The target was gluconokinase from Trypanosoma, represented by this sequence: MTALTAVAVVVCGSSGTGKTTIGSQLAQSIGWRFVDADDYHPSSNVHKMASGIPLDDNDRLPWLQRLRHEVIENIKPTSTTTITTTGAADNNNDNNTNNNSTGKDEKEEGGGGVVIACSALRRKYRDVLRGSESNNTKHNVTVFFVELVGDIAVVAQRLQGRQHAYMPPTLLTSQYAILEPLQTEEELGMKVSVELEPQEMVHAVVVELRQRGLLQR

The starting design was a minibinder of 71 residues: MKINHQEIPVVPDESLAKLFAAQRGEGVSKEEIEGTIEMLKRYKKQFKDNKNVVRVIDFLLKSFKKELAKF

Modelled complex:
Amino acid sequence: MTALTAVAVVVCGSSGTGKTTIGSQLAQSIGWRFVDADDYHPSSNVHKMASGIPLDDNDRLPWLQRLRHEVIENIKPTSTTTITTTGAADNNNDNNTNNNSTGKDEKEEGGGGVVIACSALRRKYRDVLRGSESNNTKHNVTVFFVELVGDIAVVAQRLQGRQHAYMPPTLLTSQYAILEPLQTEEELGMKVSVELEPQEMVHAVVVELRQRGLLQR
Amino acid sequence: MKINHQEIPVVPDESLAKLFAAQRGEGVSKEEIEGTIEMLKRYKKQFKDNKNVVRVIDFLLKSFKKELAKF
């Protein structure tokens, strides 16, 4: 039992694992804002990816720091008193900048949390999102990782079926080459198989978040 | 400055695109498949201590050998 808490759930994994689908469905199911980390890439990264050039640590770390600063550290914590749908949609917790952001059509999310789709393939990337510690005592932000796990053969087959004409060849092999699986003994999170149906995947995450006290009943 | 960030060497995604083309019958010759297999074997030796790279390359090798067997 803790005081006021802000939670970020990061749905991570390689391309083709369904991060955006699962992340957006999870966010909708629990009433939280959904953010796609790809929207936070600087234009140089976007150009590299469009050219089929893999990103390196120098490309990724600033992008992840921006995501940490602009999304994770800005989650407004919520009381654990009531589970009402955050009807306070009119609370304009944004001071006028609600013209952003993600999602545009965007729903007013419930307070206290955000769901982020972000590959976060290496431990050092997850460390940036997690933060070394909340030395900023404004409020605690708990980051929980949901790794979508799939054998590369399964994931490659899914990508083959969803290939878009405007995209360069996928960078799947490069992503698997740098992948460092979530270390659940040391990193707060869970692994979910991509072979489950999406509703089953979302349900498993919701159950785990509730069991850990990261989601109000 | 290639390996300065424990950078994992780029696994050639062109090999994956070529594999998809071969699986669809889109003009990948036997010689191209054989050459890709030899390149991947060499790449595997170069990166033998990287489990993720080895796993990716083994997937590609298995897949290309399956396509080669169709000739």

The site combined two helical stretches of the target, one bearing Ile152, Ala153, Ala156 and Gln160, the other Leu172, Thr173, Ser174, Tyr176 and Ala177, with loop residues at their margins. The binder met this surface with its first and third helices. All structures, and all judgments of whether a change strengthened, weakened or preserved binding, came from computation rather than measurement. Each trial was compared with the working design, initially the starting sequence, and only improvements were carried forward.

Trial 1 made V10W/L16Y in the first helix. Val10 had no steady partner, whereas Leu16 lay against target Leu172 and Thr173. The predicted outcome for engagement of the target was a loss. The variant could not be placed reliably on the site. Tyrosine may have been too bulky for the space leucine occupied, but its effect could not be separated from that of tryptophan.

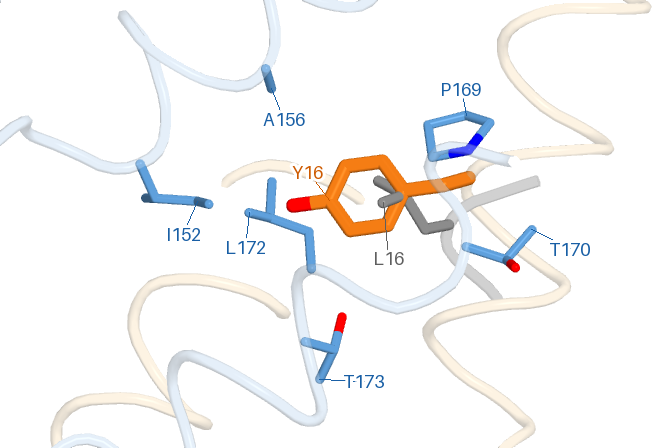
L16Y beside target Leu172 and Thr173, with the old side chain gray, the new one orange and target residues blue, as in all close-ups. Dashes in these pictures mark polar contacts in a single prediction; the text counts only contacts that most of the models share.

Trial 2 introduced F20K farther along that helix, where Phe20 rested on target Gln160. Predicted affinity went down, and no dependable bound arrangement emerged. A flexible, charged lysine was probably a poor substitute for the broad nonpolar face of the ring.

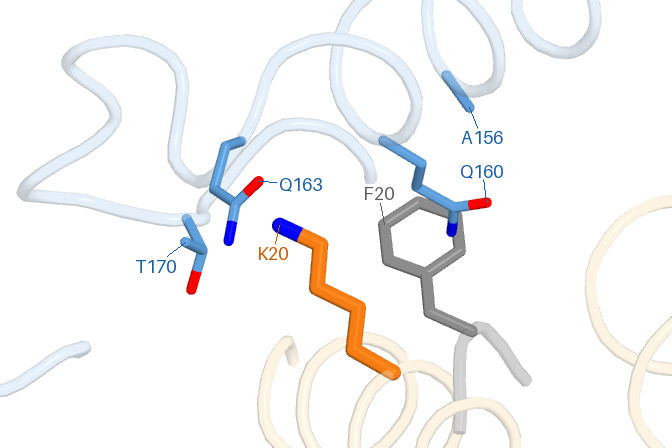
F20K with target Ala156, Gln160, Gln163 and Thr170.

Trial 3 tested D13L. In the first helix, Asp13 touched target Thr170 and Leu171 and formed hydrogen bonds with Thr173 and Ser174. Once leucine was in the sequence, computed affinity was lower, and the binder's position became uncertain. Leucine resembles aspartate in shape but cannot form side-chain hydrogen bonds, which suggested that polarity mattered here.

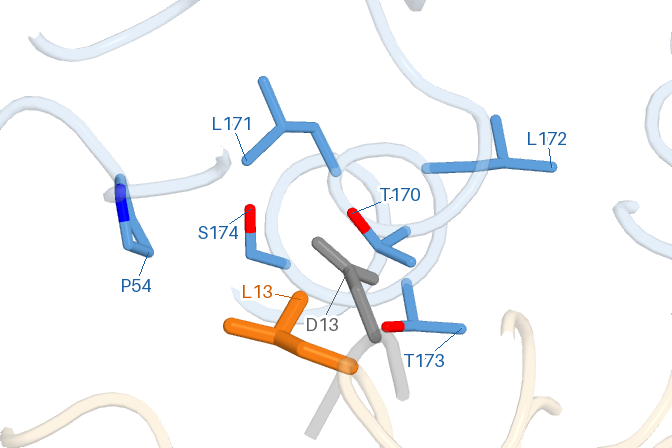
D13L with the target segment from Thr170 to Ser174.

Trial 4 made V11Q, replacing a first-helix valine that leaned on target Thr173. As a result, affinity was predicted to fall. The model gave no trustworthy complex, so a penalty for placing a longer, polar side chain at this contact remained a conjecture.

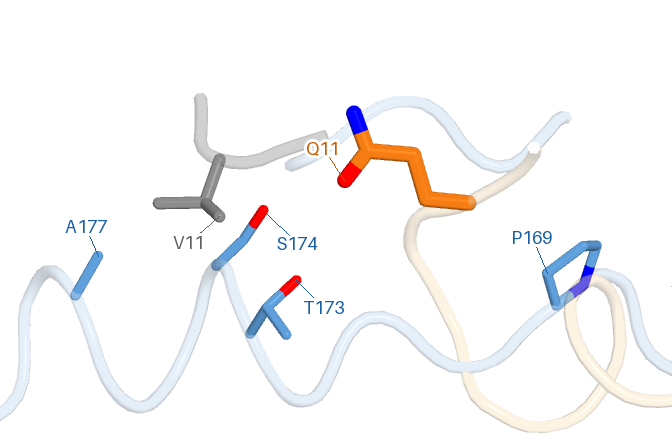
V11Q, laid onto the earlier design's pose, near target Thr173, Ser174 and Ala177.

Trial 5 placed N50I in a binder loop, where Asn50 only grazed target Ala177. The outcome for modelled binding was essentially no change. Ile50 found no lasting partner. The binder shifted, gaining hydrogen bonds from the backbone of its Pro12 and Asp13 to target Thr173, while its Ala17 left target Pro169. These differences may have offset one another, and the starting sequence remained the working design.

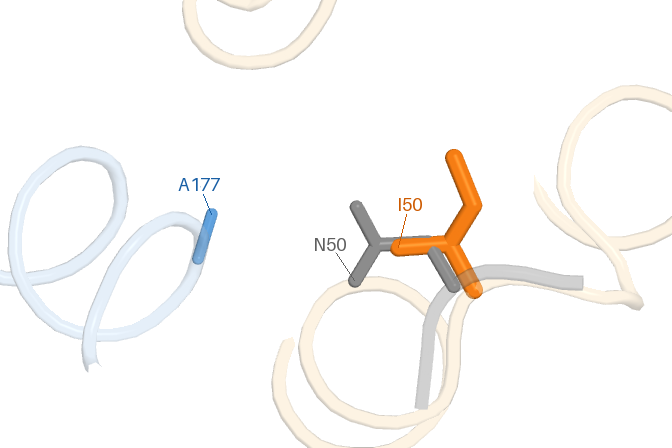
N50I beside target Ala177.

Trial 6 introduced P12L in the first helix, where Pro12 made only glancing contact with target Thr173. Predicted affinity rose sharply, and the variant became the working design. Leu12 both packed against Thr173 and hydrogen-bonded to it through the backbone. The binder resettled: its Asp13 gained a backbone hydrogen bond to target Thr173 and contact with Ser174, and its Val56 reached target Ala177. Binder Ala17 lost its contact with target Pro169, and binder Gln23 its hydrogen bond to target Gln160. Proline lacks an amide hydrogen, so leucine plausibly helped by supplying a backbone donor as well as a larger nonpolar surface.

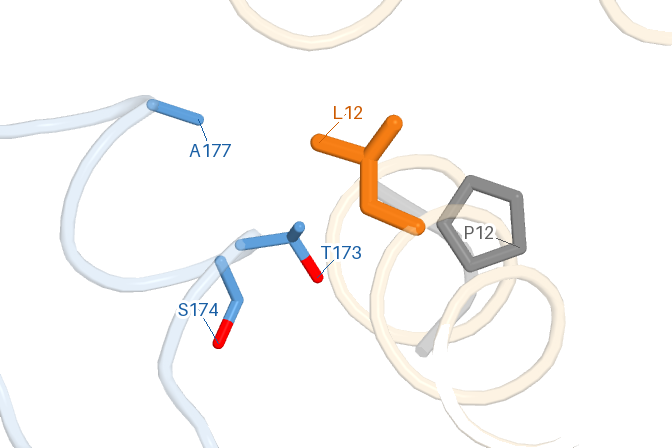
P12L with target Thr173, Ser174 and Ala177.

Trial 7 combined D13F/F20Y. Asp13 held the hydrogen bonds to target Thr173 and Ser174, and Phe20 now lay among target Ala156, Leu159, Gln160 and Gln163. With both changes present, expected affinity was far lower, and no reliable binding geometry was found. Removing the carboxylate was a likely cause, as in trial 3, although the added hydroxyl could also have contributed.

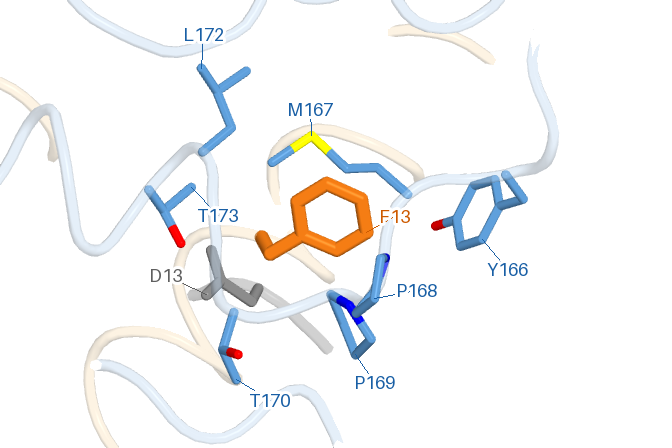
D13F with target Tyr166, Pro169, Thr170 and Thr173.

Trial 8 made L16R/F59I. Leu16 contacted target Thr170, Leu172 and Thr173, while Phe59, in the third helix, covered target Ile152, Ala153 and Ala156. The pair cost a great deal of predicted affinity and left the binder without a credible placement. Burying a charge and shrinking a hydrophobic contact were both plausible penalties, but neither was tested alone.

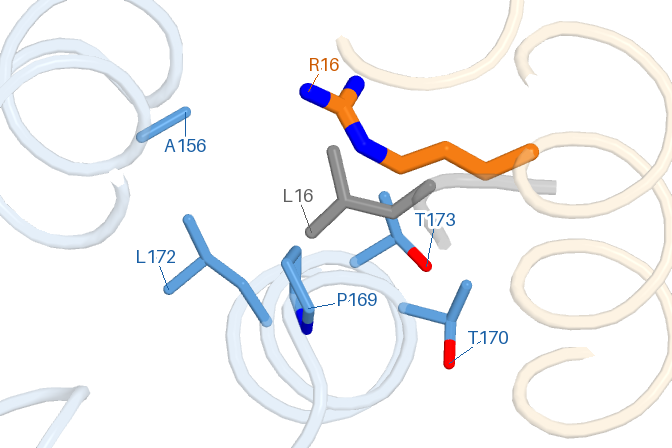
L16R with target Ala156, Thr170, Leu172 and Thr173.

Trial 9 tested F20T/V53L, exchanging the ring that lay around target Gln160 and a third-helix valine that brushed target Ala177. The computed outcome for engagement was a large loss. The bound arrangement was too uncertain to yield contacts. Threonine probably could not span the surface that phenylalanine had covered, though the larger Leu53 may have shared the responsibility.

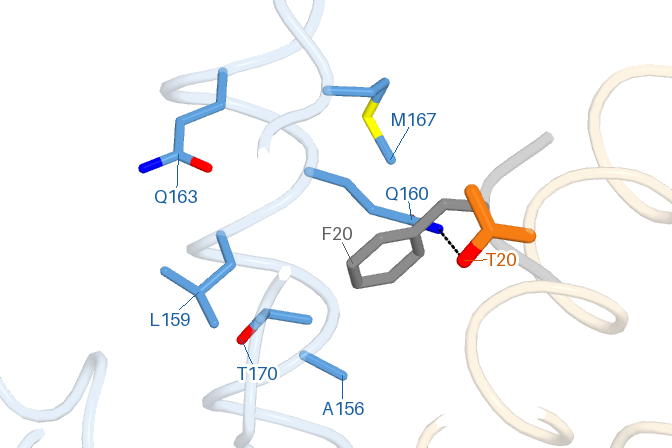
F20T with target Ala156, Leu159, Gln160 and Gln163.

Trial 10 introduced F59Y/L60V in the third helix. Phe59 sat on target Ile152, Ala153 and Ala156, and Leu60 scarcely reached target Thr173. Predicted affinity dropped steeply. Yet both new residues kept the same partners; elsewhere, binder Leu12 lost its packing on target Thr173 and binder Gln23 regained its hydrogen bond to target Gln160. The contacts did not explain so large a loss. A hydroxyl near a nonpolar patch, or valine's weaker preference for helices, might have been involved.

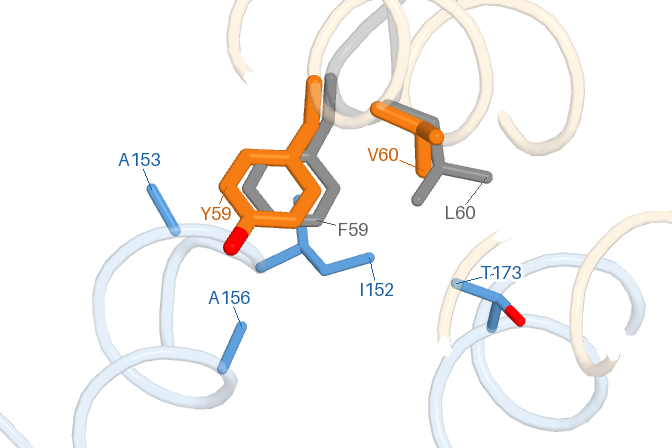
F59Y/L60V with target Ile152, Ala153, Ala156 and Thr173.

Trial 11 made N52Q in the third helix, where Asn52 touched target Ala177 and hydrogen-bonded to the backbone of Leu179. With glutamine in place, modelled affinity was about the same, and the change was not kept. Gln52 preserved those interactions, added a hydrogen bond to the backbone of target Tyr176 and packed against Leu179. The cost of ordering a longer side chain may have cancelled the additions.

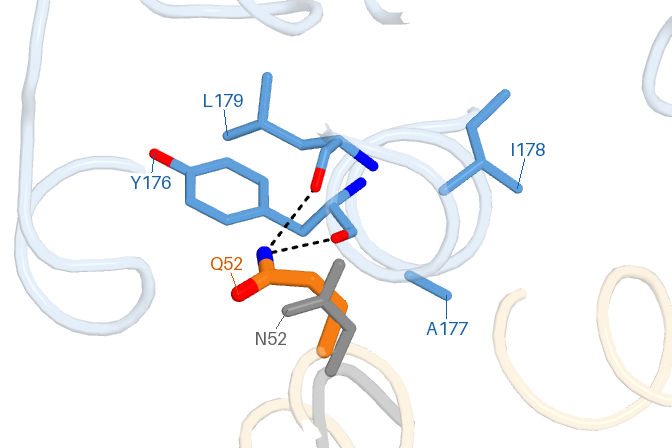
N52Q with target Tyr176, Ala177, Ile178 and Leu179.

Trial 12 tested D13G, removing the side chain that touched target Leu171 and bonded to Thr173 and Ser174. As a result, much of the predicted affinity was lost. Gly13 retained only a backbone hydrogen bond to Thr173. The binder moved, and although its Pro9 and Gln23 gained interactions, its Leu12 lost the hydrogen bond to target Thr173 and its Leu16 and Val56 each lost some packing. Aspartate thus appeared to hold the surrounding interface in register, and glycine may also have loosened the helix.

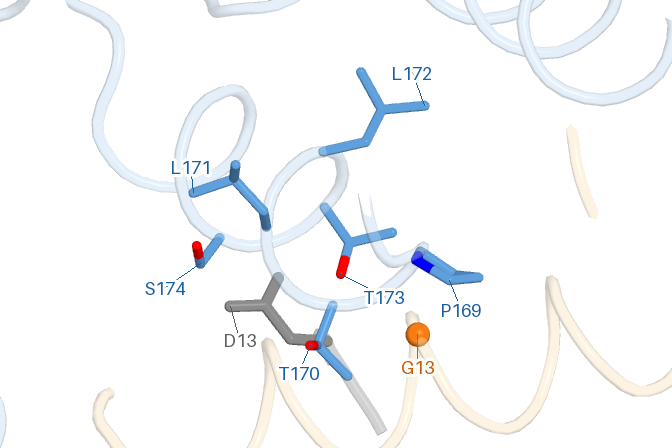
D13G with the target segment from Pro169 to Ser174.

Trial 13 combined R24K/N52Y. Arg24, in the first helix, lightly touched target Gln160 and Gln163, while Asn52 bonded to the backbone of target Leu179. The outcome for predicted binding was a decline. Lys24 only skimmed Gln160, and Tyr52 lay against target Ala177, Glu180 and Pro181 without the hydrogen bond. Binder Ala17, Phe20 and Gln23 gained contacts, but Leu12 no longer packed on target Thr173. Losing the amide that asparagine and glutamine shared was a reasonable explanation, though not an isolated one.

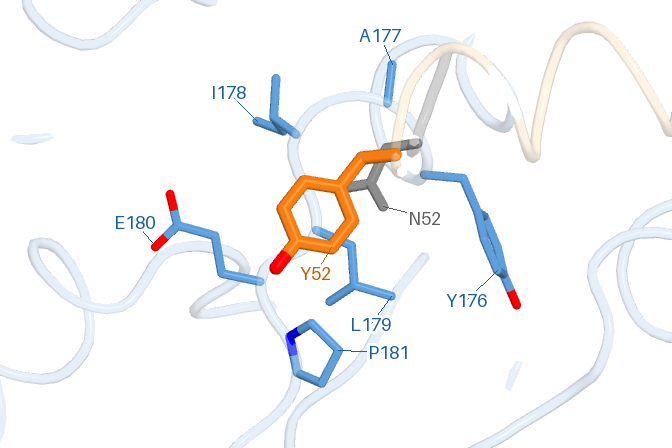
N52Y with target Ala177, Leu179, Glu180 and Pro181.

Trial 14 made V10I, at a valine just within reach of Pro54 in a target loop. Computed affinity stayed level, and the working design kept valine. Ile10 made fuller contact with Pro54, but one added methylene group apparently buried too little surface to matter by itself.

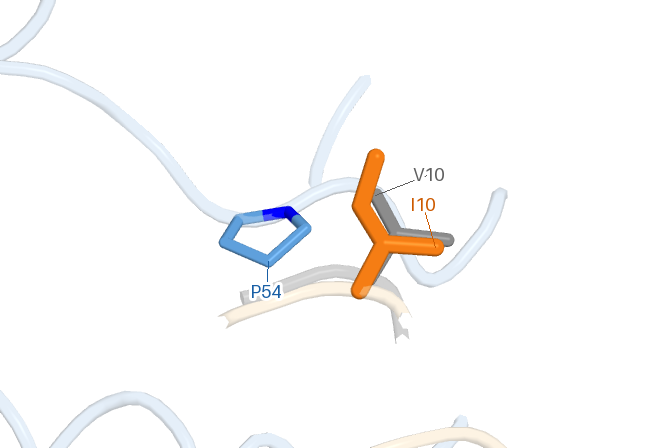
V10I beside target Pro54.

Trial 15 introduced F64Y at a third-helix position with no persistent target contact. Once tyrosine was present, expected affinity was practically unchanged, and the change was set aside. Tyr64 also stayed clear of the target, which probably explained the tolerance. The hydrogen bond from binder Gln23 to target Gln160 reappeared without evident benefit.

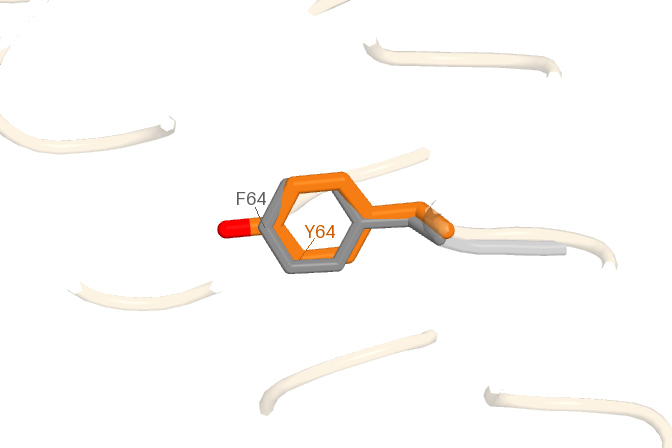
F64Y, with no target residue close enough to be drawn.

Trial 16 paired P9L/V10I in the first helix, where Pro9 rested on target Pro54 and Val10 grazed it. The result was a large gain in predicted affinity, and both changes entered the working design. Leu9 reached across target Pro54, Ser174 and Ile178, and Ile10 packed against Pro54. Binder Gln6 gained a hydrogen bond to the backbone of that proline, and binder Gln23 settled against target Gln160. Because V10I alone had been neutral, the gain probably depended on P9L, perhaps with help from isoleucine. Leucine may have both bridged the target's loop and helix and made the binder's helix more regular.

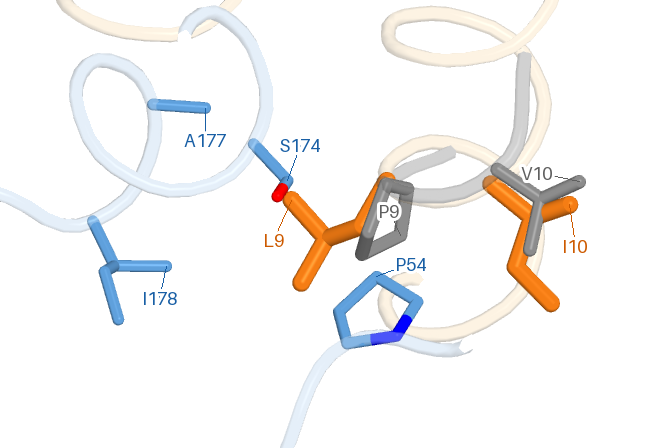
P9L/V10I with target Pro54, Ser174, Ala177 and Ile178.

Trial 17 tested D13G/F20L. Asp13 still bonded to target Thr173 and Ser174, and Phe20 covered target Ala156 and Gln160. The modelled outcome for engagement was a severe loss. Gly13 kept only its backbone hydrogen bond to Thr173, Leu20 touched only Gln160, and binder Gln23 lost its packing there. Given trial 12, glycine could have been sufficient cause, leaving the cost of Leu20 unresolved.

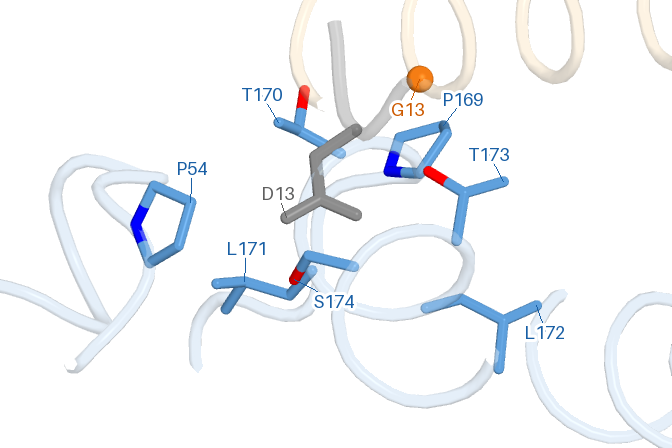
D13G with target Pro54, Leu171, Thr173 and Ser174.

Trial 18 made F59W, enlarging the ring over target Ile152, Ala153 and Ala156. Predicted affinity held steady, so phenylalanine was retained. Trp59 kept those partners and extended to target Thr173. The patch seemed to have room for a larger aromatic group without rewarding it.

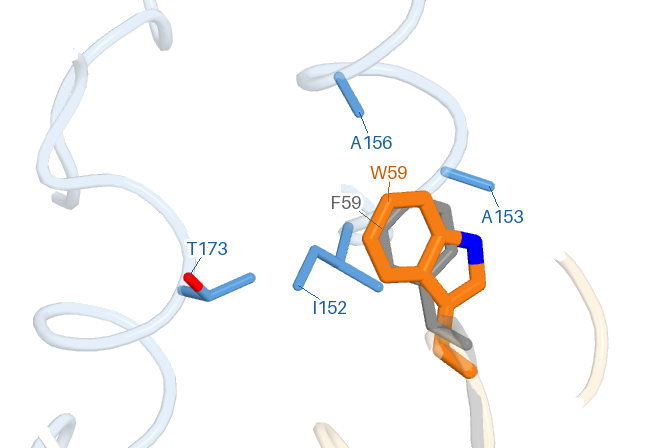
F59W with target Ile152, Ala153, Ala156 and Thr173.

The best design overall carried P9L/V10I/P12L and was predicted to bind far better than the start, with a confidently modelled interface. Its sequence was: MKINHQEILIVLDESLAKLFAAQRGEGVSKEEIEGTIEMLKRYKKQFKDNKNVVRVIDFLLKSFKKELAKF

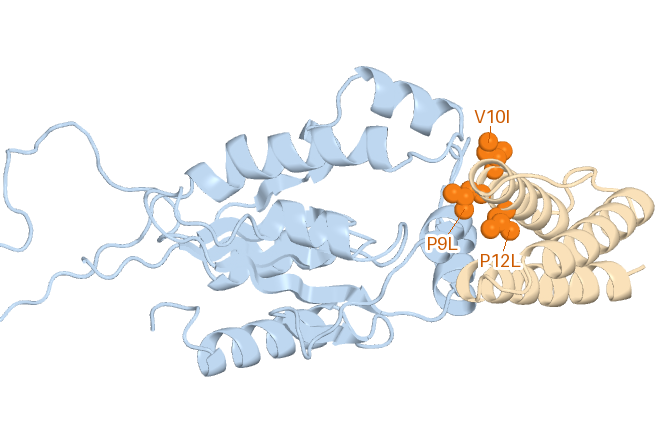
The whole final complex, with the target pale blue, the binder pale orange and the side chains that differ from the start as orange spheres.

The predictions favored a polar anchor surrounded by nonpolar packing. The anchor was binder Asp13, hydrogen-bonded to target Thr173 and Ser174; every variant with leucine, phenylalanine or glycine there fared worse. Nearby, leucine was preferred to proline at position 12, where it offered Thr173 both packing and a backbone hydrogen bond, and at position 9, where, with Ile10 alongside, it linked target Pro54 to Ser174 and Ile178.

The remaining packing came chiefly from binder Leu16 at target Leu172, Phe20 at target Ala156 and Gln160, and Val56 and Phe59 around target Ile152, with tryptophan tolerated at position 59. At binder position 52, either asparagine or glutamine suited the backbone of target Leu179. The predictions discouraged lysine at position 20 and glutamine at position 11. Less certainly, because the changes came in pairs, they disfavored tyrosine or arginine at 16, other replacements of Phe20, tyrosine at 52, and isoleucine or tyrosine at 59. Additional contacts alone did not ensure better predicted binding: both large gains came when a first-helix proline gave way to leucine and the aspartate anchor stayed intact.